User: The target is a DUF3368 domain-containing protein from Oscillatoriophycideae: MIIVSNTTPLSQLAKVGQLNLLQKLFGKIIIPQEVYNEVTTGNHRAAAVVPTAQWIEVFTIQSPAQLLQLQIQFKLDLGEAATIILAEELKANRVLIDEKLGRKLDFY

The starting nanobody, numbered sequentially along its chain: EVQLVESGGGLVQPGRSLTLSCAASGFTFSRATLGWYRQAPGKQRELVAAILITWTYYADSVKGRFTISRDNAKNSIYLQMNSLRPEDTALYYCAAASSSDRASYWGQGTQVTVSS

The predicted pose of the binder on its target:
């Protein structure tokens, strides 16, 4: 089961001390390098946990050609666009994103 | 206020070279996704080249002829266009997408005309 996540689910669960819930539910999650960079260079509570969590895997997108176009077309930040691309590349079973982003993409 | 200002367009003969420049201000340039689009008369705007940090992309039609680069100290990106062809004739736009929010920006465009 392939689960790919954006920054927001990680940061929100970390704020309430429940980041390990994702491990309990899914065992392992995958994030793009761009989400990792966002989490680890910002003032996120997840920054203390994500680098050491062996159940969070970091992947580099193989086809970054669409980043700029997705960001412009769907009004996405970098982490959001990278998450969508990585999920498609891996044929992910689930994508963990905030509700607002999920609604934007569903209207396609 | 965000500004993207293109320069370096002009009329050139086939086989010649041009360098386009785009100077940016008003956003966090060093982490933005940046690129060049072009639009020929009667056609849709198309992505020509893009850059994020060290990663680059080129449309197949320009691969091996065009090179995108960035200079974070000058808040600028460039498009080196070699071996220009008549089908490269278009209005070239600089575009930027922010890394930290959902904003994107466009320049006014610079015309490149490749003709005998």

Reply: All structures and changes in binding described here are predictions, not measurements.

User: Could Y57W with D101T in the nanobody weaken the interaction?

Reply: Unlikely; the pair is predicted to strengthen it, and this candidate becomes the current lead. In CDR2, Tyr57 rests against target Ala65, while the broader Trp57 also covers target Pro64, and binder Ala50 now meets both. CDR3 position 101 only grazes target Leu76 and Asp77 either way, and binder Arg102 loses a salt bridge to target Asp98. The added packing plausibly helps, but neither substitution is isolated.

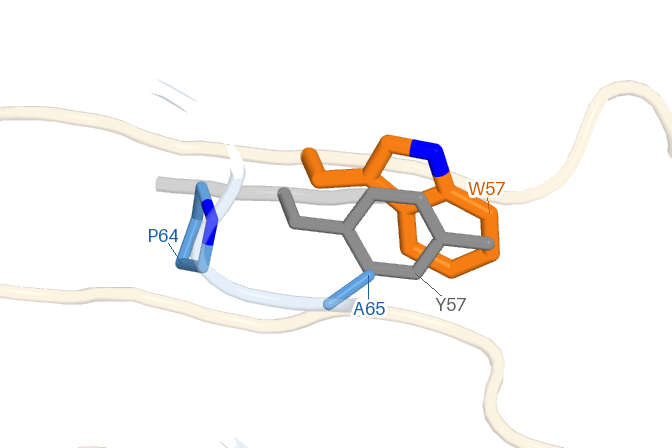
Y57W beside target Pro64 and Ala65, with the old side chain gray, the new one orange and target residues blue. Each close-up shows one of several predicted models, with close polar atoms joined by dashes; a bond that most other predictions lack is treated as absent in the text.

User: Can I add A50V and S99M without losing binding?

Reply: No, predicted binding drops. Binder Val50 meets target Leu68 instead of Pro64 and Ala65, and binder Trp57 loses target Pro64. In CDR3, Met99 keeps serine's backbone hydrogen bond and packing with target Leu78. The contacts shift around CDR2, though either substitution could be responsible.

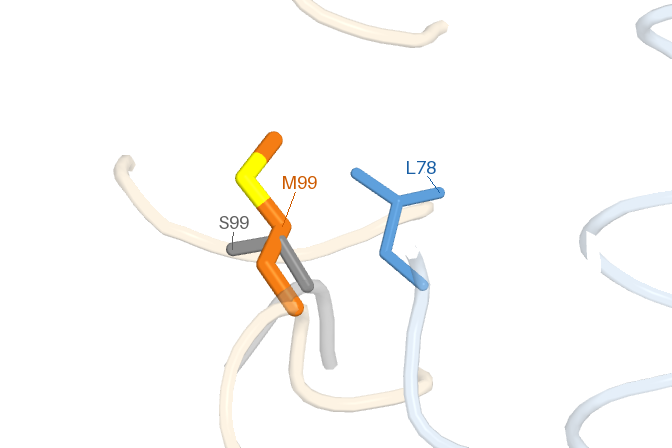
S99M beside target Leu78.

User: What's the verdict on R31W with R102V?

Reply: Unfavourable, with weaker predicted binding. CDR1 position 31 stays peripheral. In CDR3, Val102 still touches target Lys75 and Leu76 but lacks arginine's salt bridge to Glu80. That loss may outweigh removing a positive charge near target Lys104.

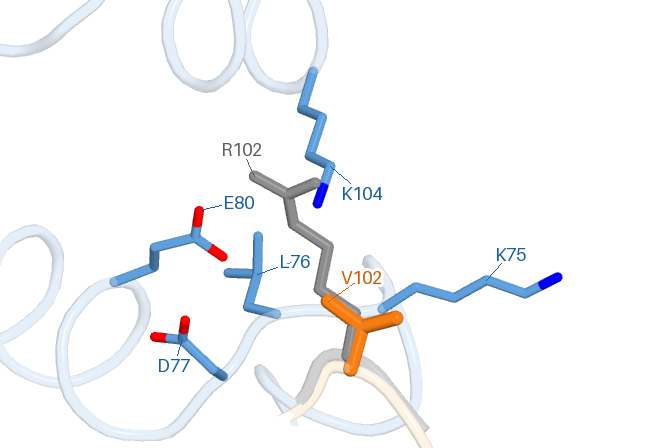
R102V among target Lys75, Leu76, Asp77, Glu80 and Lys104.

User: Could A97T weaken the interaction?

Reply: Yes, it is predicted to weaken it greatly. CDR3's Ala97 lies against target Gln71. Threonine adds a hydrogen bond there and reaches target Leu68 and Ile72, but binder Ser99 loses its backbone bond to target Leu78. The branched side chain may displace the loop.

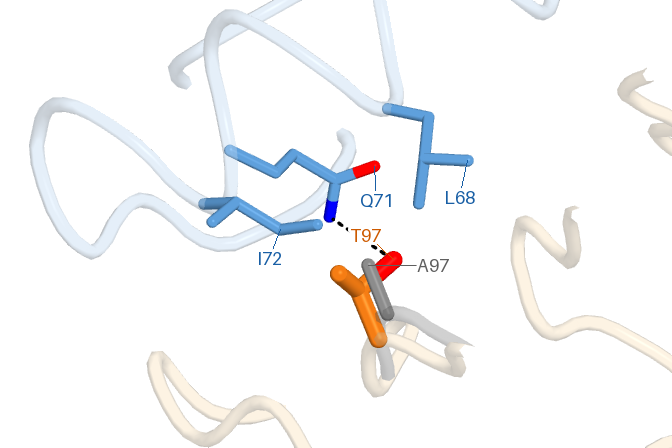
A97T beside target Leu68, Gln71 and Ile72.

User: Can I order S99T with T101S without worrying about binding?

Reply: No, binding is expected to fall. Binder Thr99 preserves serine's contacts with target Leu78, and Ser101 remains marginal. Binder Arg102 now sits near target Lys100, a possible repulsion, but the substituted positions offer no clear explanation.

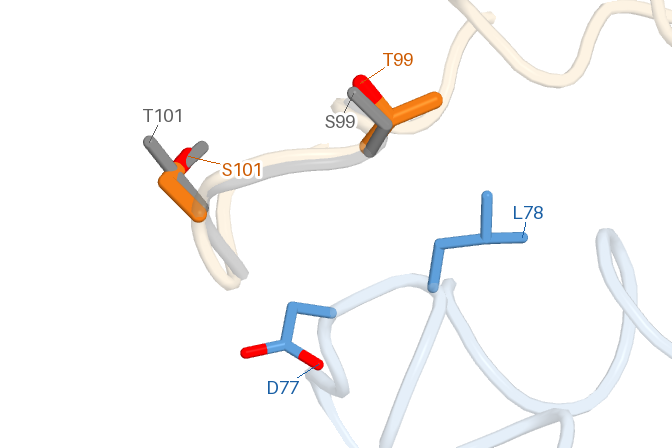
S99T and T101S near target Asp77 and Leu78.

User: What's the verdict on L52I with R102P?

Reply: Strongly unfavourable, with much weaker predicted binding. In the current lead, CDR2's Leu52 contacts target Leu78, and binder Arg102 pairs with target Glu80. This candidate cannot be placed reliably, so its contacts are unknown. Proline removes the charge and restricts the backbone, but isoleucine may also contribute.

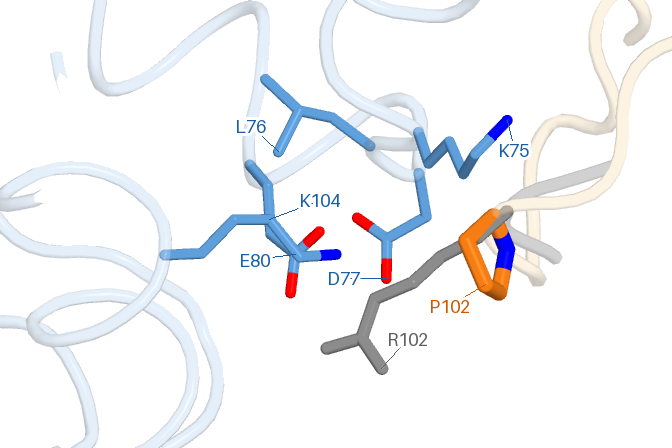
R102P with target Lys75, Leu76, Asp77, Glu80 and Lys104.

User: Could A50M weaken the interaction?

Reply: Yes, modelled binding weakens. Binder Met50 retains alanine's contacts with target Pro64 and Ala65 and adds Leu68. Alongside the valine candidate, this suggests limited room here, despite the extra contact.

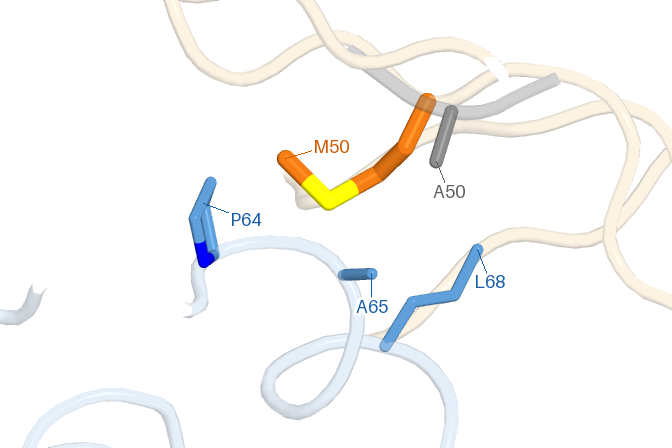
A50M beside target Pro64, Ala65 and Leu68.

User: Can I make W57Y and S99G without losing binding?

Reply: No, predicted binding falls sharply. Binder position 57 loses target Pro64, binder Leu47 loses target Ala65, and binder Ala50 loses both. The binder's Gly99 keeps the backbone bond to target Leu78 without the packing, and its Arg102 approaches target Lys100. Thinner packing and a more flexible CDR3 could both matter.

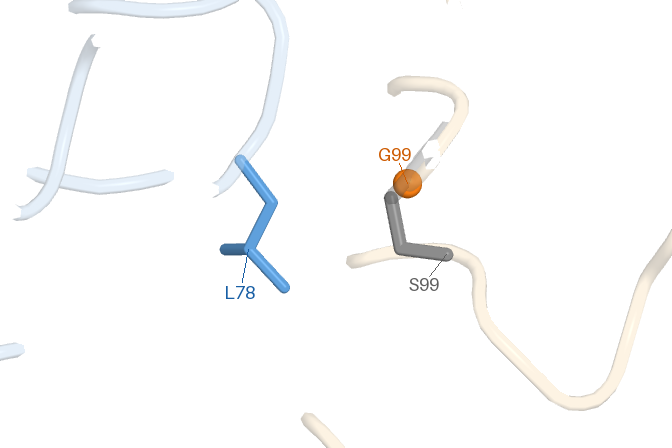
S99G beside target Leu78.

User: What's the verdict on W55G?

Reply: Unfavourable: computed binding weakens. CDR2's Trp55 covers target Thr60, Gln62 and Pro64, whereas glycine makes no lasting contact. Binder Ala50 and Trp57 also lose packing, although binder Leu52 gains target Pro64 and Leu67. The large ring probably helps seat its neighbours.

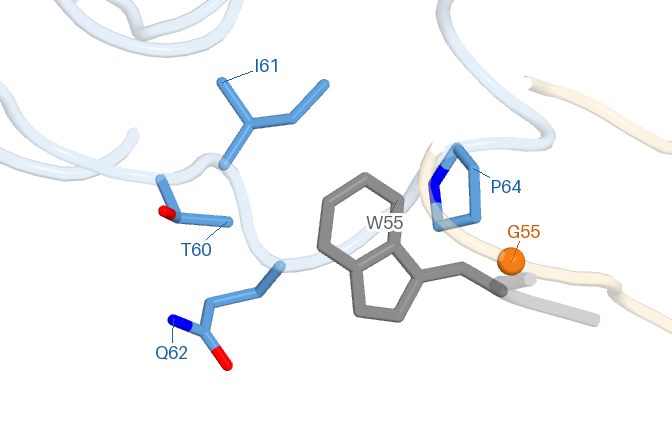
W55G beside target Thr60, Ile61, Gln62 and Pro64.

User: Could T33L weaken the interaction?

Reply: Yes, severely, according to the prediction. CDR1's Thr33 nestles against target Leu67 and Leu68 and hydrogen-bonds to Gln71. With leucine, no dependable bound arrangement emerges. Its greater bulk and missing hydroxyl probably suit this spot poorly.

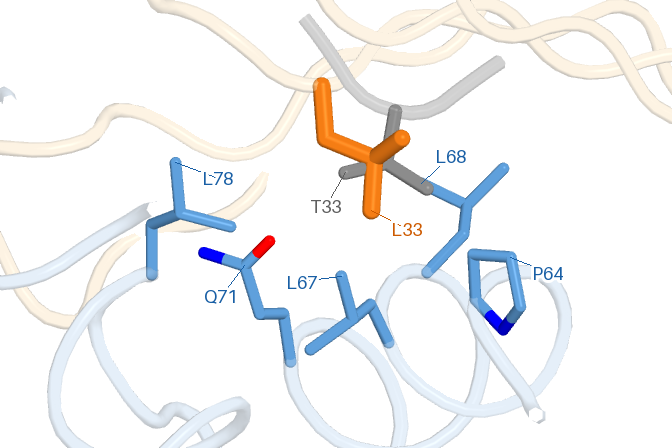
T33L with target Pro64, Leu67, Leu68, Gln71 and Leu78.

User: Can I order T101S alone without losing binding?

Reply: Yes, predicted binding holds about steady, and the current lead keeps Thr101. Both side chains merely brush target Leu76 and Asp77. The earlier paired loss therefore seems to involve S99T, alone or in combination.

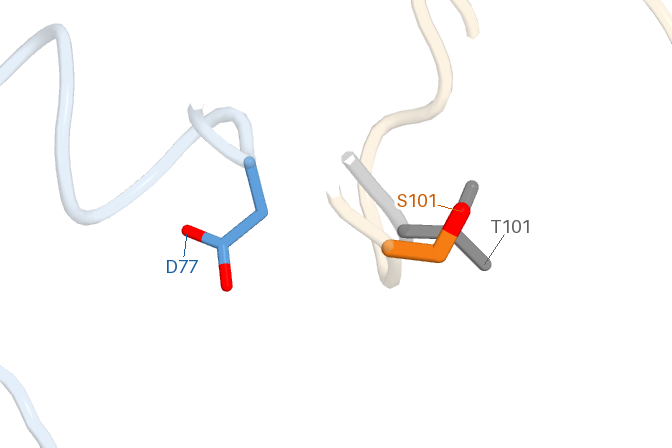
T101S near target Asp77.

User: What's the verdict on G35I with R102E?

Reply: Very unfavourable, with far weaker predicted binding. CDR1's Gly35 lies just within reach of target Leu68, so isoleucine might crowd it. Binder Glu102 could repel target Glu80, arginine's former partner. The modelled complex is too uncertain to confirm either explanation.

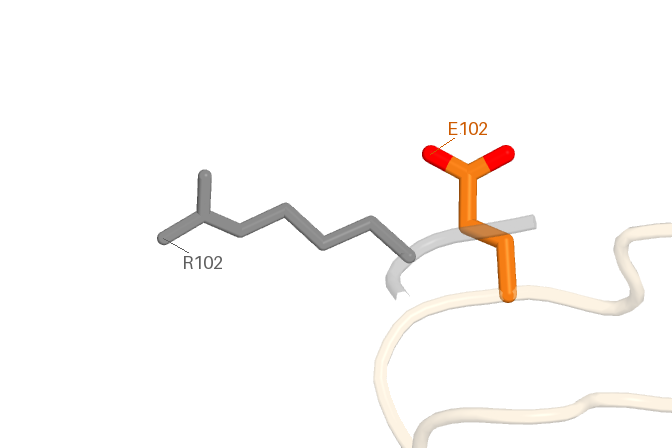
R102E, with the old binder overlaid on the new pose and no target residue near enough to draw.

User: Could S104F weaken the interaction?

Reply: Yes, a large loss is predicted. CDR3's Ser104 only skims target Ile72, yet phenylalanine leaves the binder without a reliable placement. The contacts don't explain this; perhaps the ring has no room.

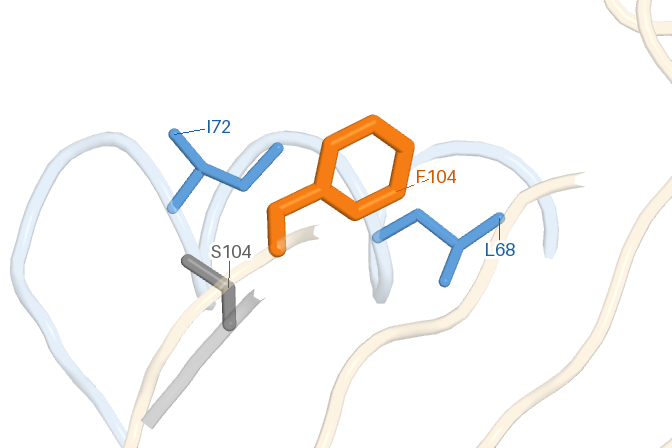
S104F with target Leu68 and Ile72.

User: Can I order L52Y without worrying about binding?

Reply: Yes, binding is predicted to improve, making this candidate the current lead. Binder Tyr52 keeps leucine's contact with target Leu78, extends to Glu34, Pro64 and Leu67, and hydrogen-bonds to Glu34. A ring with a polar tip appears to suit this mixed surface. Binder Arg102 also gains packing and a salt bridge with target Asp77, while binder Ser99 loses its backbone bond and packing with target Leu78.

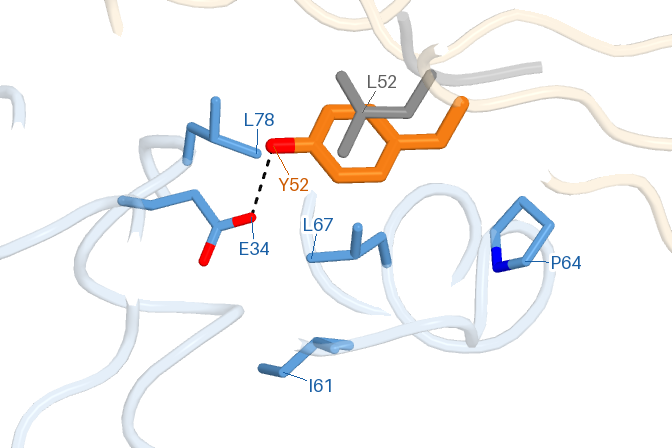
L52Y among target Glu34, Ile61, Pro64, Leu67 and Leu78.

User: What's the verdict on S99T now?

Reply: Neutral. Predicted binding is essentially unchanged, so the current lead keeps Ser99. Threonine restores the backbone bond and packing with target Leu78, but binder Arg102 loses its bridge to target Asp77. These effects may cancel.

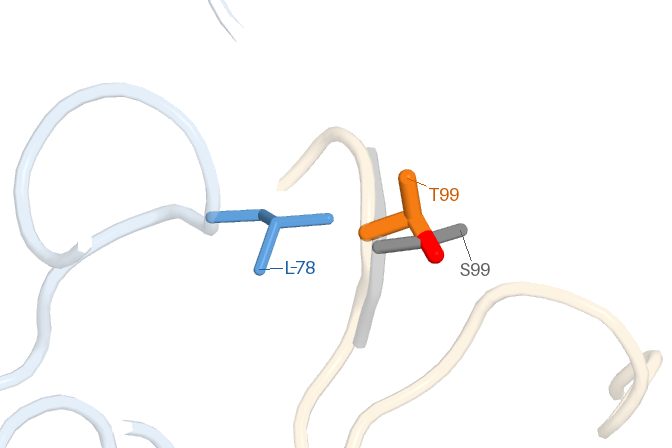
S99T beside target Leu78.

User: Could T33L with S99Y weaken the interaction?

Reply: Yes, computed binding is far weaker. Binder Thr33 normally contacts target Pro64, Leu67, Leu68 and Gln71, while binder Ser99 hardly reaches target Leu78. The candidate has no trustworthy bound structure. T33L alone behaves similarly in the previous lead, so it may suffice; tyrosine's effect is unresolved.

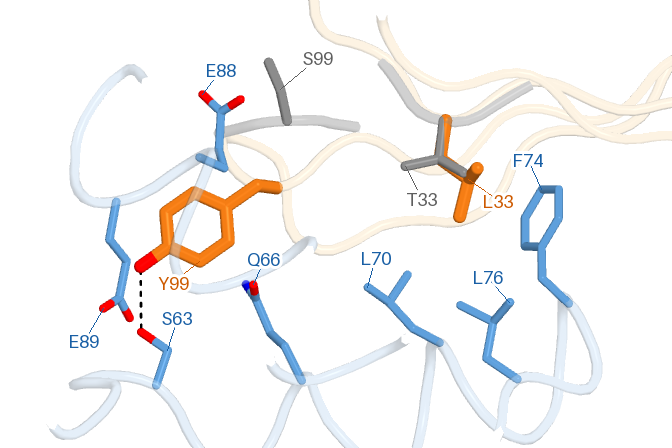
T33L and S99Y, with the old binder overlaid on the new pose, near target residues including Gln66, Leu70 and Phe74.

User: Can I make W57V without losing binding?

Reply: No, binding is expected to drop. Binder Val57 keeps target Ala65 but loses Pro64. Binder Thr33 and Ala50 also lose that proline, with Ala50 gaining target Leu68, and binder Leu47 loses target Ala65. Tryptophan's breadth seems to support this whole patch.

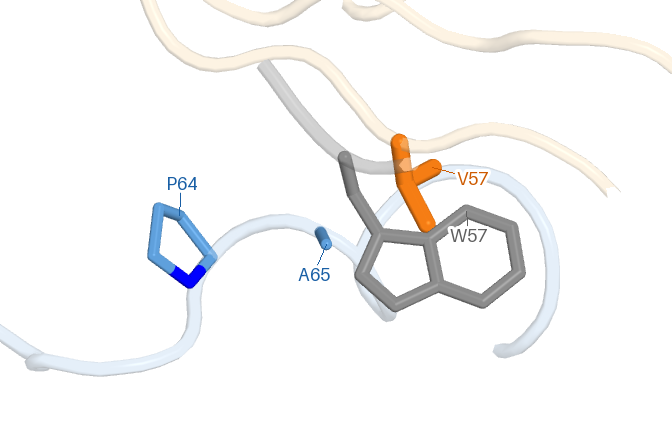
W57V beside target Pro64 and Ala65.

User: Which design comes out best?

Reply: The one carrying L52Y, Y57W and D101T, which has a confidently modelled interface and is predicted to bind far better than the start: EVQLVESGGGLVQPGRSLTLSCAASGFTFSRATLGWYRQAPGKQRELVAAIYITWTWYADSVKGRFTISRDNAKNSIYLQMNSLRPEDTALYYCAAASSSTRASYWGQGTQVTVSS

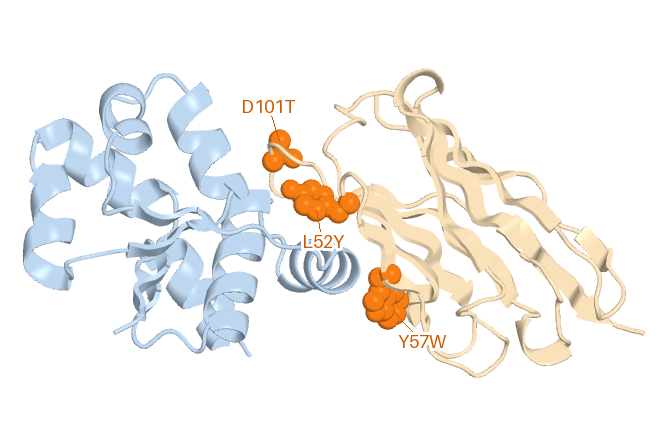
The final complex, with the target pale blue, the binder pale orange, and L52Y, Y57W and D101T as orange spheres.

User: What does this target want from a binder?

Reply: The predictions favour broad CDR2 aromatics around target Pro64: binder Trp55, Trp57 and Tyr52, whose hydroxyl can reach target Glu34. Along the target helix from Pro64 to Ile72, they favour small binder residues: Ala50, Ala97 and Thr33, which hydrogen-bonds to target Gln71, as does the binder's Ser98 backbone. Framework Tyr37, Leu47 and Trp106 line the same helix but are untested.

A positive charge at binder position 102 appears to suit target Asp77 and Glu80, although every substitution there comes paired with another. Binder position 101 accepts serine or threonine. The predictions argue against shrinking the CDR2 tryptophans or adding bulk at binder positions 33, 50, 97 and 104, even where a larger side chain makes more contacts.